# An antibody Fv at the helical face of HPr

The target was a bacterial HPr family phosphocarrier protein: MEHITESVLIQNKFGLHARAASVFVHTAARFSSEIKIGRNGDNDFVNGKSILGVLCMAVSPGNKIIIRAIGKDARVAMDALIELVNNKFGEEE

The starting Fv was: VH: QVQLQQSGGGLVQPGGSMKIFCAASGFISSFPFMDWVRQSPEKGLEWVAEILSEKNDGETYYAESVKGRFTITRDDSKSRMSLQMNSLRAEDTGIYYCSGYDEDIMYWGQGTTVTVSS VL: DIQLTQTPLSLPVSLGDQASISCRSSQSFVGKYTSNLIHWYLQKPGQSPKLLIYKASELASGVPDRFSGSGSGTDFTLKISSVEAEDLGVYFCSQIFLPLTFGGGTKLEIK

Backbone model:
Amino acid sequence: MEHITESVLIQNKFGLHARAASVFVHTAARFSSEIKIGRNGDNDFVNGKSILGVLCMAVSPGNKIIIRAIGKDARVAMDALIELVNNKFGEEE
Amino acid sequence: QVQLQQSGGGLVQPGGSMKIFCAASGFISSFPFMDWVRQSPEKGLEWVAEILSEKNDGETYYAESVKGRFTITRDDSKSRMSLQMNSLRAEDTGIYYCSGYDEDIMYWGQGTTVTVSS
Amino acid sequence: DIQLTQTPLSLPVSLGDQASISCRSSQSFVGKYTSNLIHWYLQKPGQSPKLLIYKASELASGVPDRFSGSGSGTDFTLKISSVEAEDLGVYFCSQIFLPLTFGGGTKLEIK
Repeated sequence: MEHITESVLIQNKFGLHARAASVFVHTAARFSSEIKIGRNGDNDFVNGKSILGVLCMAVSPGNKIIIRAIGKDARVAMDALIELVNNKFGEEE
Repeated sequence: QVQLQQSGGGLVQPGGSMKIFCAASGFISSFPFMDWVRQSPEKGLEWVAEILSEKNDGETYYAESVKGRFTITRDDSKSRMSLQMNSLRAEDTGIYYCSGYDEDIMYWGQGTTVTVSS
Repeated sequence: DIQLTQTPLSLPVSLGDQASISCRSSQSFVGKYTSNLIHWYLQKPGQSPKLLIYKASELASGVPDRFSGSGSGTDFTLKISSVEAEDLGVYFCSQIFLPLTFGGGTKLEIK
């Protein structure tokens, strides 16, 4: 059972809203590992597979999020999510 | 292991409605997501809809060709999933498979035929 | 959307031949770990697809070791070292990101 925590910078133009949140959620849902996300310095984490939870974070560009992945496929899940964020959720900006 | 058993299907006229079903032997709530995939000679295997587990708010996703007409639902406590199909068109004709994903493996039901014809 | 292109569409063989089937994705599965999201299926007439290879290279339970899978990035290959009659049918590759997409199929058939 792997337990992985990483931080990543949100760089897309509109941040973690609407379409980006939807893409994050269904990407996270591919994996059996538990996925939690939180703001840098925040004391609460939300279910990264919940669109309502992710939308409530409302993370603006230039801010970091913390991702936790717990499970057998945690490394694959983390790699996929970090790459998604670094590729700006497939958005041009 | 999980086995998926499908039911429903058959002949329906264009504009009609039909509901098809998928039941799992085993623990359906272990599936992070479940899908309907259809197969036709013209388009091959084509994804139709997906639903996340109830633990993850049961979020649903639809192929553009069926959005607004089809509704996917699941009941994890009863190990069941269904697809309500409204406003059916000839191009919806095909063999419909339910599927569930667990631990890197996609499980498939046996298929049920939906024929949309006058 | 990630499109999967299979070649060849039809692969006529004699029993005992080696067979090789290609699946190319329209987008790279970049990174060592994301290449693990390609799966291969065999579909025999009148049956649902049956998993052969998952995570690009792992044999599913009960699949004989004459089957192998490899690849990364955009290029993935399924190989059969010595074709047997039970291997005939249509082979599909797939990927699990939304929308789910499938290759167009490769029919393995006797010459």

The site spanned a helix bearing Ser22, His26 and Arg30, the adjoining Phe31, a stretch from Asn47 to Leu52, and a helix running from Val76 to Asn87. Binder residues are labelled HC (heavy chain) or LC (light chain), and unlabelled residues belong to the target. Numbering is sequential along each chain and follows no antibody scheme.

Every structure and outcome here was computed, with nothing measured at the bench. Each mutant was built on and compared with the baseline, the best design up to that point.

## The CDR loops around the site

The first mutant paired HC D57R with LC I96L. HC Asp57 had hydrogen-bonded to Ser50, while LC Ile96 met Arg30 through packing and a backbone hydrogen bond. Due to these replacements, the predicted interaction was severely undermined. No reliable pose emerged. A long cation probably suited the serine poorly, though either change could have been responsible.

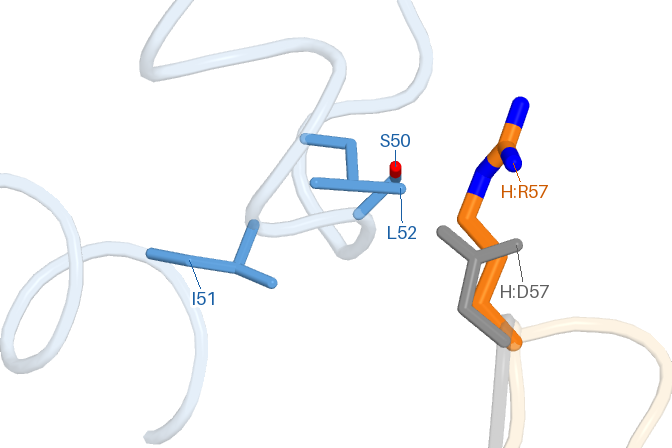
HC D57R, overlaid on the earlier pose near Ser50, Ile51 and Leu52, with the old side chain gray, the new one orange and target residues blue. Each close-up shows one of several predicted models, with close polar atoms joined by dashes; the text follows the consensus of the predictions, so the two can differ.

Next came LC G31L, Y33A and I96W. LC Gly31 had grazed Asp79 and Glu83, LC Tyr33 lay against Arg75, Val76 and Asp79, and LC Ile96 held Arg30. Set against the baseline, this mutant's predicted binding was superior, and all three replacements were kept. LC Leu31 and Ala33 made only light contact, and LC Trp96 rested on Arg30. HC Glu50 gained a hydrogen bond to His26, and HC Tyr61 bonded to the backbone of Ser22 and His26, so the Fv may have seated better overall.

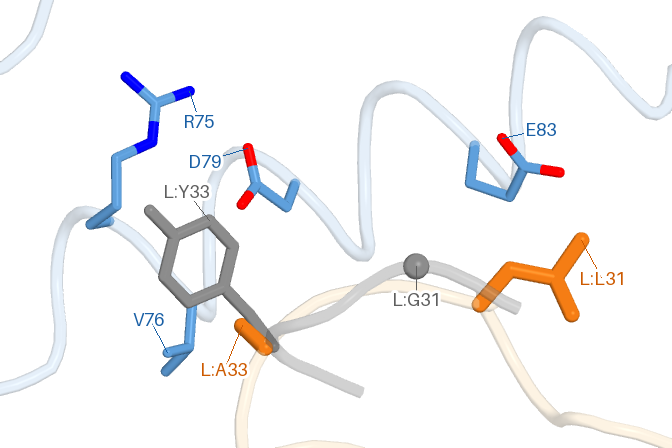
LC Y33A and G31L beside Arg75, Val76, Asp79 and Glu83.

HC L52I and LC L100F changed leucines that had, respectively, leaned on Ala29 and brushed His26. The short version: likely better binding, and both joined the baseline. HC Ile52 only skimmed the target, but LC Phe100 packed against His26 and LC Ala33 reached Ala80. An aromatic ring suits a histidine neighbour and plausibly helped, although LC Lys55 lost a salt bridge with Asp73.

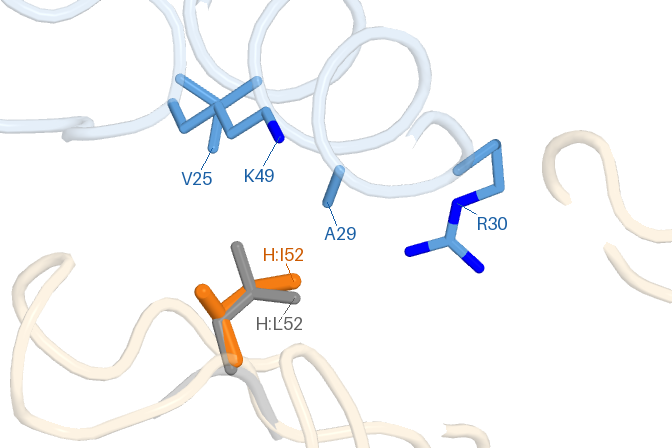
HC L52I near Val25, Ala29, Arg30 and Lys49.

HC I52R came with LC F29L. The isoleucine had skimmed Ala29, Arg30 and Lys49, and the phenylalanine had no lasting contact. With this pair, the modelled interaction was greatly weakened. HC Arg52 hydrogen-bonded to His26 but brought positive charge close to Arg30. The pose moved, and HC Glu59 and Tyr61 let go of Ser22, perhaps because of that repulsion.

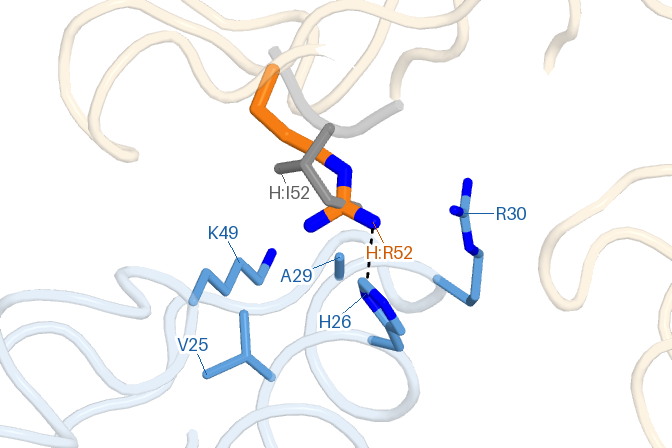
HC I52R among Val25, His26, Ala29, Arg30 and Lys49.

HC I52L restored leucine at that lightly touching position, while HC E59V removed a glutamate that had hydrogen-bonded to Ser22 and packed on Ile51. Compared with the baseline, predicted binding was inferior. HC Leu52 regained Ala29 and HC Val59 kept Ile51, but the Ser22 bond was gone. That loss may have mattered, as may undoing the isoleucine.

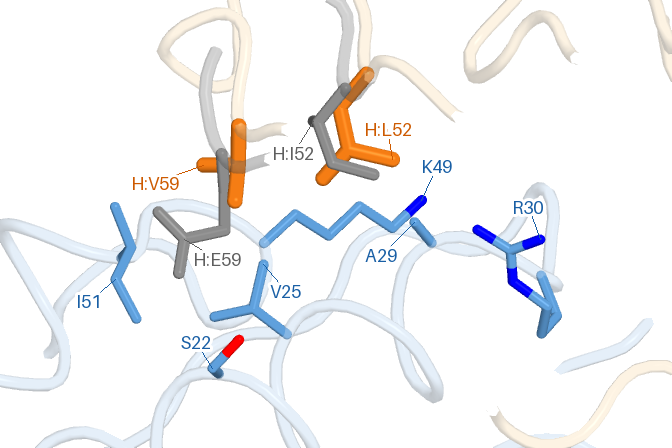
HC I52L and E59V with Ser22, Ala29, Arg30, Lys49 and Ile51.

LC F29K and L37D put charges in place of a phenylalanine with no stable contact and a leucine resting on Arg30. In short: likely much worse binding. LC Lys29 just reached Asn87 and Gly90, and LC Asp37 found no steady partner, despite the arginine. LC Ala33 and Phe100 also lost their packing. Position 37 seemed to need a nonpolar surface more than a complementary charge.

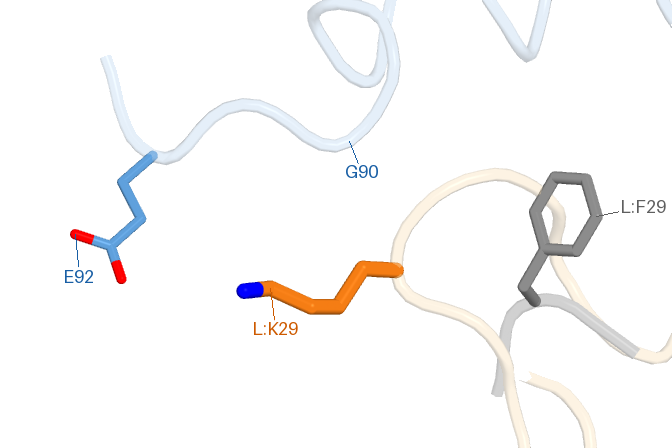
LC F29K near Gly90 and Glu92, with the old binder overlaid on the new pose.

## CDR-H2 beside Asn47 and Lys49

HC N56W was combined with HC E59V. HC Asn56 had hydrogen-bonded to Asn47 and lain against Lys49, while HC Glu59 held Ser22 and Ile51. Owing to these replacements, the predicted interaction was badly undermined. No pose could be trusted, possibly because two polar anchors had been removed from one loop.

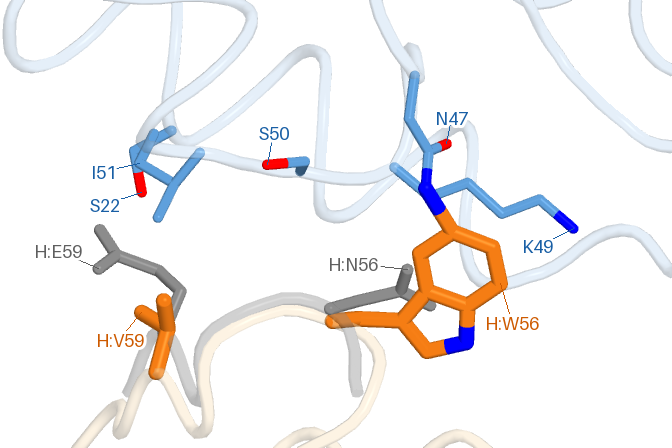
HC N56W and E59V with Ser22, Asn47, Lys49, Ser50 and Ile51.

HC N56W was then paired with HC I52L, changing the partner of Asn47 and the residue skimming Ala29. Against the baseline, computed binding was far inferior. HC Leu52 met Ala29 and HC Trp56 lay on Lys49, but the hydrogen bond to Asn47 had vanished. The larger ring apparently could not make up for it.

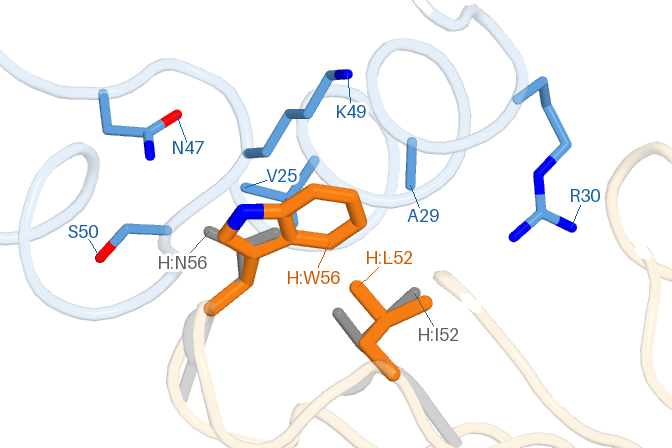
HC N56W and I52L near Ala29, Arg30, Asn47 and Lys49.

Another mutant joined HC N56W, at the Asn47 contact, to LC F100L, which removed the ring on His26. The verdict: likely much worse binding. HC Trp56 touched Glu34 and Lys49 without bonding to Asn47, and LC Leu100 fell out of steady contact. Either loss could have contributed.

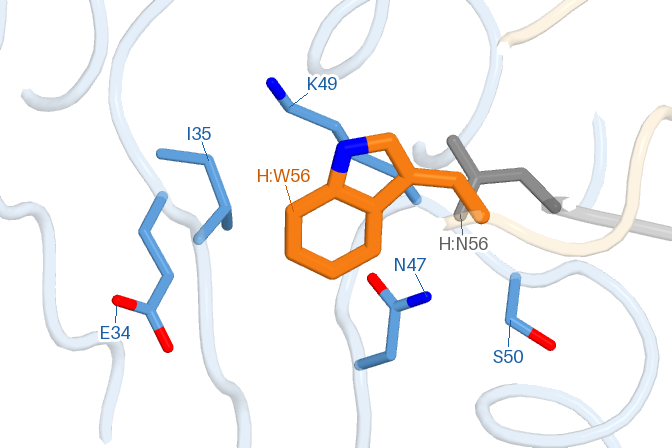
HC N56W beside Glu34, Asn47 and Lys49.

HC I52L, N56W and E59V together altered the residues facing Ala29, Asn47 and Ser22. Due to this trio, the modelled interaction was sharply weakened. The new side chains packed on Ala29, Lys49 and Ile51, without the former hydrogen bonds. Since I52L with E59V had cost less, the tryptophan appeared to do harm of its own.

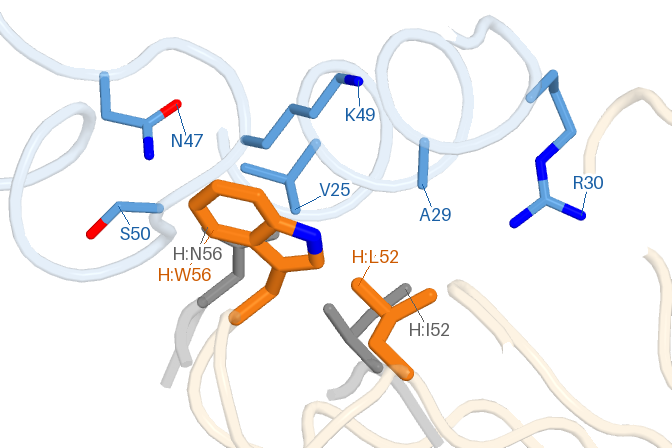
HC N56W and I52L with Val25, Ala29, Asn47 and Lys49.

## HC position 59, between Ser22 and Ile51

HC E59F and LC A33G replaced the glutamate touching Ser22 and Ile51 and the alanine nestled against Asp79 and Ala80. Set beside the baseline, predicted binding was far poorer. The complex had no dependable pose. Phenylalanine offered no hydrogen bond, and glycine may have loosened the LC loop, but these effects could not be separated.

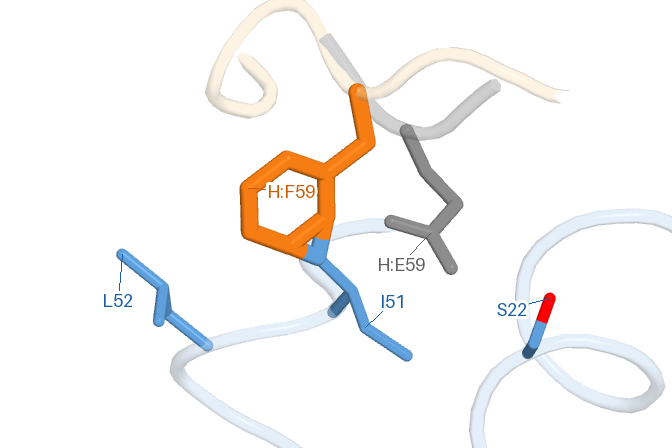
HC E59F near Ser22, Ile51 and Leu52.

HC E59D shortened the same Ser22 partner, and LC S28T changed a serine with no regular contact. The short version: likely much worse binding. HC Asp59 bonded to the backbone of Ile51 instead, and HC Tyr61 lost its hold on Ser22 and the His26 backbone. With charge preserved, the shorter reach was a plausible cause.

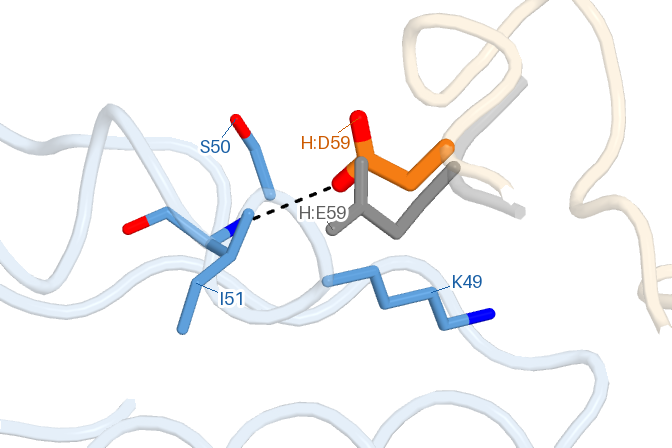
HC E59D by Lys49, Ser50 and Ile51, with the old binder overlaid on the new pose.

HC E59Y, again at the Ser22 and Ile51 contact, came with LC N36I, where asparagine had rested on Val76. With these replacements, the predicted interaction was essentially undisturbed, and the baseline stood. HC Tyr59 packed against both Ser22 and Ile51, and LC Ile36 stayed on Val76. The hydrogen bond thus seemed dispensable if a long side chain with a polar tip spanned the gap.

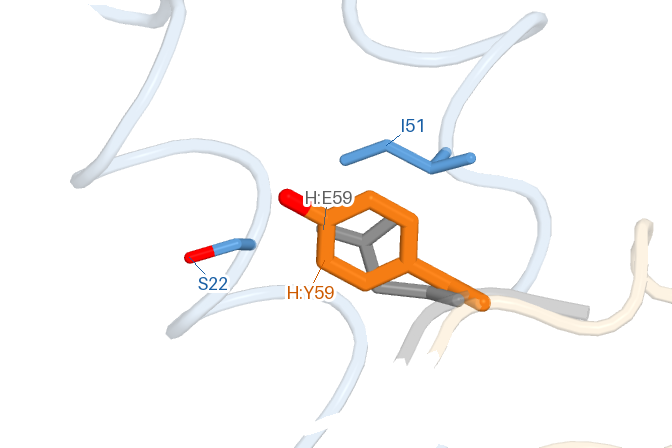
HC E59Y with Ser22 and Ile51.

## HC position 57, facing Ser50

HC D57N accompanied LC S28L. The aspartate had bonded to Ser50 and packed on Leu52, while the serine had no steady partner. Relative to the baseline, predicted binding was far inferior, and no convincing pose formed. Asparagine has nearly the shape of aspartate, which suggested that charge mattered, although the LC replacement could not be excluded.

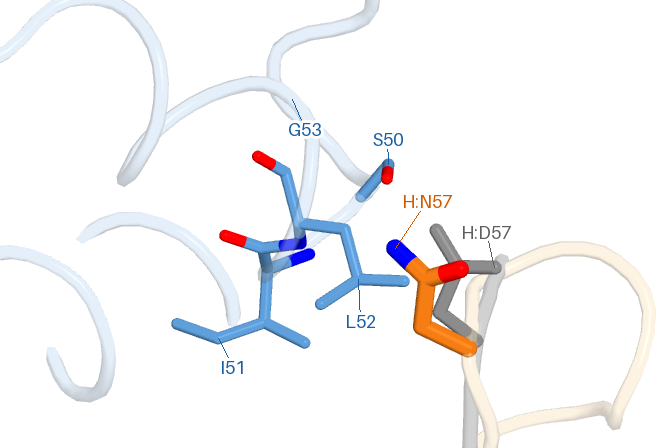
HC D57N overlaid on the earlier pose, near Ser50, Ile51, Leu52 and Gly53.

HC D57V, LC A33N and LC F97S changed the Ser50 partner, the alanine on Asp79 and Ala80, and a ring grazing His26 and Thr27. In brief: likely much worse binding. The pose was again uncertain. Valine's side chain cannot accept a hydrogen bond, but with three changes the cause remained open.

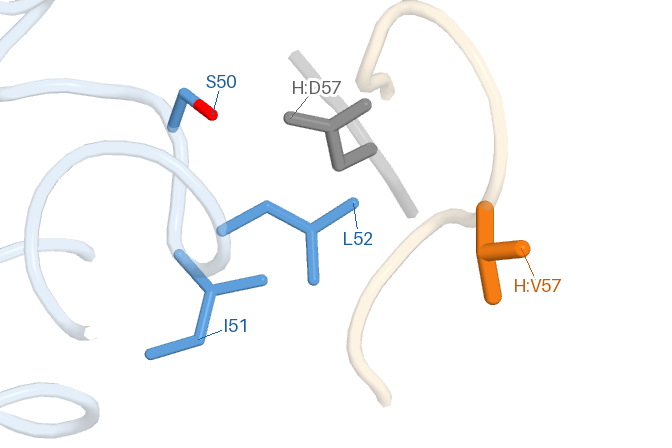
HC D57V overlaid on the earlier pose, beside Ser50, Ile51 and Leu52.

HC D57G removed the side chain facing Ser50, and LC A33Y returned tyrosine to the spot against Asp79 and Ala80. Because of this pair, the computed interaction was severely undermined, with no reliable pose. The starting design had accommodated that tyrosine, so suspicion fell mainly on losing the aspartate.

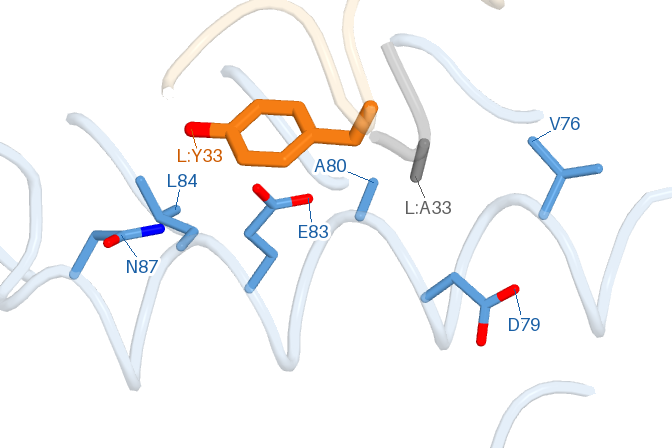
LC A33Y along Val76, Asp79, Ala80, Glu83, Leu84 and Asn87.

## Around Arg30 and Phe31

HC F33V, HC D104N and LC L98G were made together. HC Phe33 had covered Ala29 and Arg30, HC Asp104 had no persistent contact, and LC Leu98 lay on His26. Set against the baseline, predicted binding was far weaker. HC Val33 kept both neighbours and the LC Gly98 backbone bonded to Arg30, but the pose shifted and the HC hydrogen bonds to Ser22 broke. Shrinking two hydrophobic side chains may have let the Fv slide.

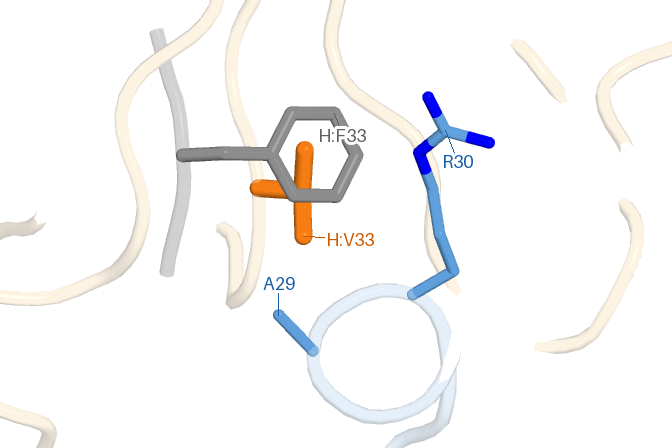
HC F33V against Ala29 and Arg30.

LC V30I and L37W enlarged a valine with no lasting contact and the leucine on Arg30. The short version: likely better binding, and both were kept. LC Trp37 and Thr34 packed against Phe31, and LC Leu31 reached Leu84. The backbones of LC Ile30 and Lys32 hydrogen-bonded to Asn87 and Glu83, respectively. Aromatic packing may have settled CDR-L1 along the helix, though neither replacement was tested alone.

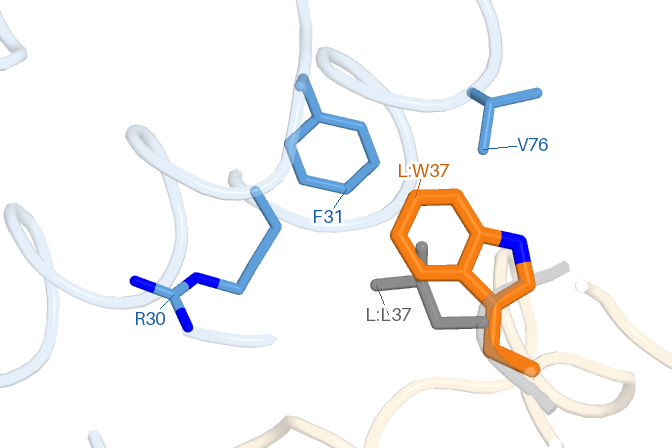
LC L37W near Arg30, Phe31 and Val76.

## The whole interface

That last mutant was the best overall, with a confidently modelled interface and predicted binding far better than at the start. It carried HC L52I and LC V30I, G31L, Y33A, L37W, I96W and L100F.

Its sequence was: VH: QVQLQQSGGGLVQPGGSMKIFCAASGFISSFPFMDWVRQSPEKGLEWVAEIISEKNDGETYYAESVKGRFTITRDDSKSRMSLQMNSLRAEDTGIYYCSGYDEDIMYWGQGTTVTVSS VL: DIQLTQTPLSLPVSLGDQASISCRSSQSFILKATSNWIHWYLQKPGQSPKLLIYKASELASGVPDRFSGSGSGTDFTLKISSVEAEDLGVYFCSQWFLPFTFGGGTKLEIK

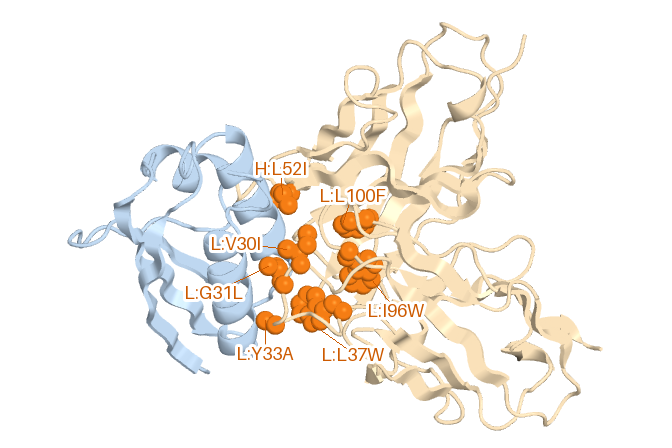
The final complex, with the target pale blue, the binder pale orange and side chains that differ from the start as orange spheres.

The predictions favored a polar CDR-H2, with HC Asn56 at Asn47, HC Asp57 at Ser50, and a long, polar-tipped glutamate or tyrosine at HC 59 between Ser22 and Ile51. At the central helix, the best models had HC Glu50 pairing with Arg30 and His26, surrounded by bulky side chains: HC Phe33 and Tyr61, and LC Trp96, Phe97 and Leu98. On the LC side, they favored tryptophan at 37 against Phe31, a small alanine at 33, and aliphatic residues at 30 and 31.

Because replacements came in groups, these preferences remained inferences. The predictions argued against losing HC Asp57, putting tryptophan at HC 56, shortening HC 59, placing positive charge near Arg30 at HC 52, and trading the hydrophobic side chains around His26, Arg30 and Phe31 for small or charged ones.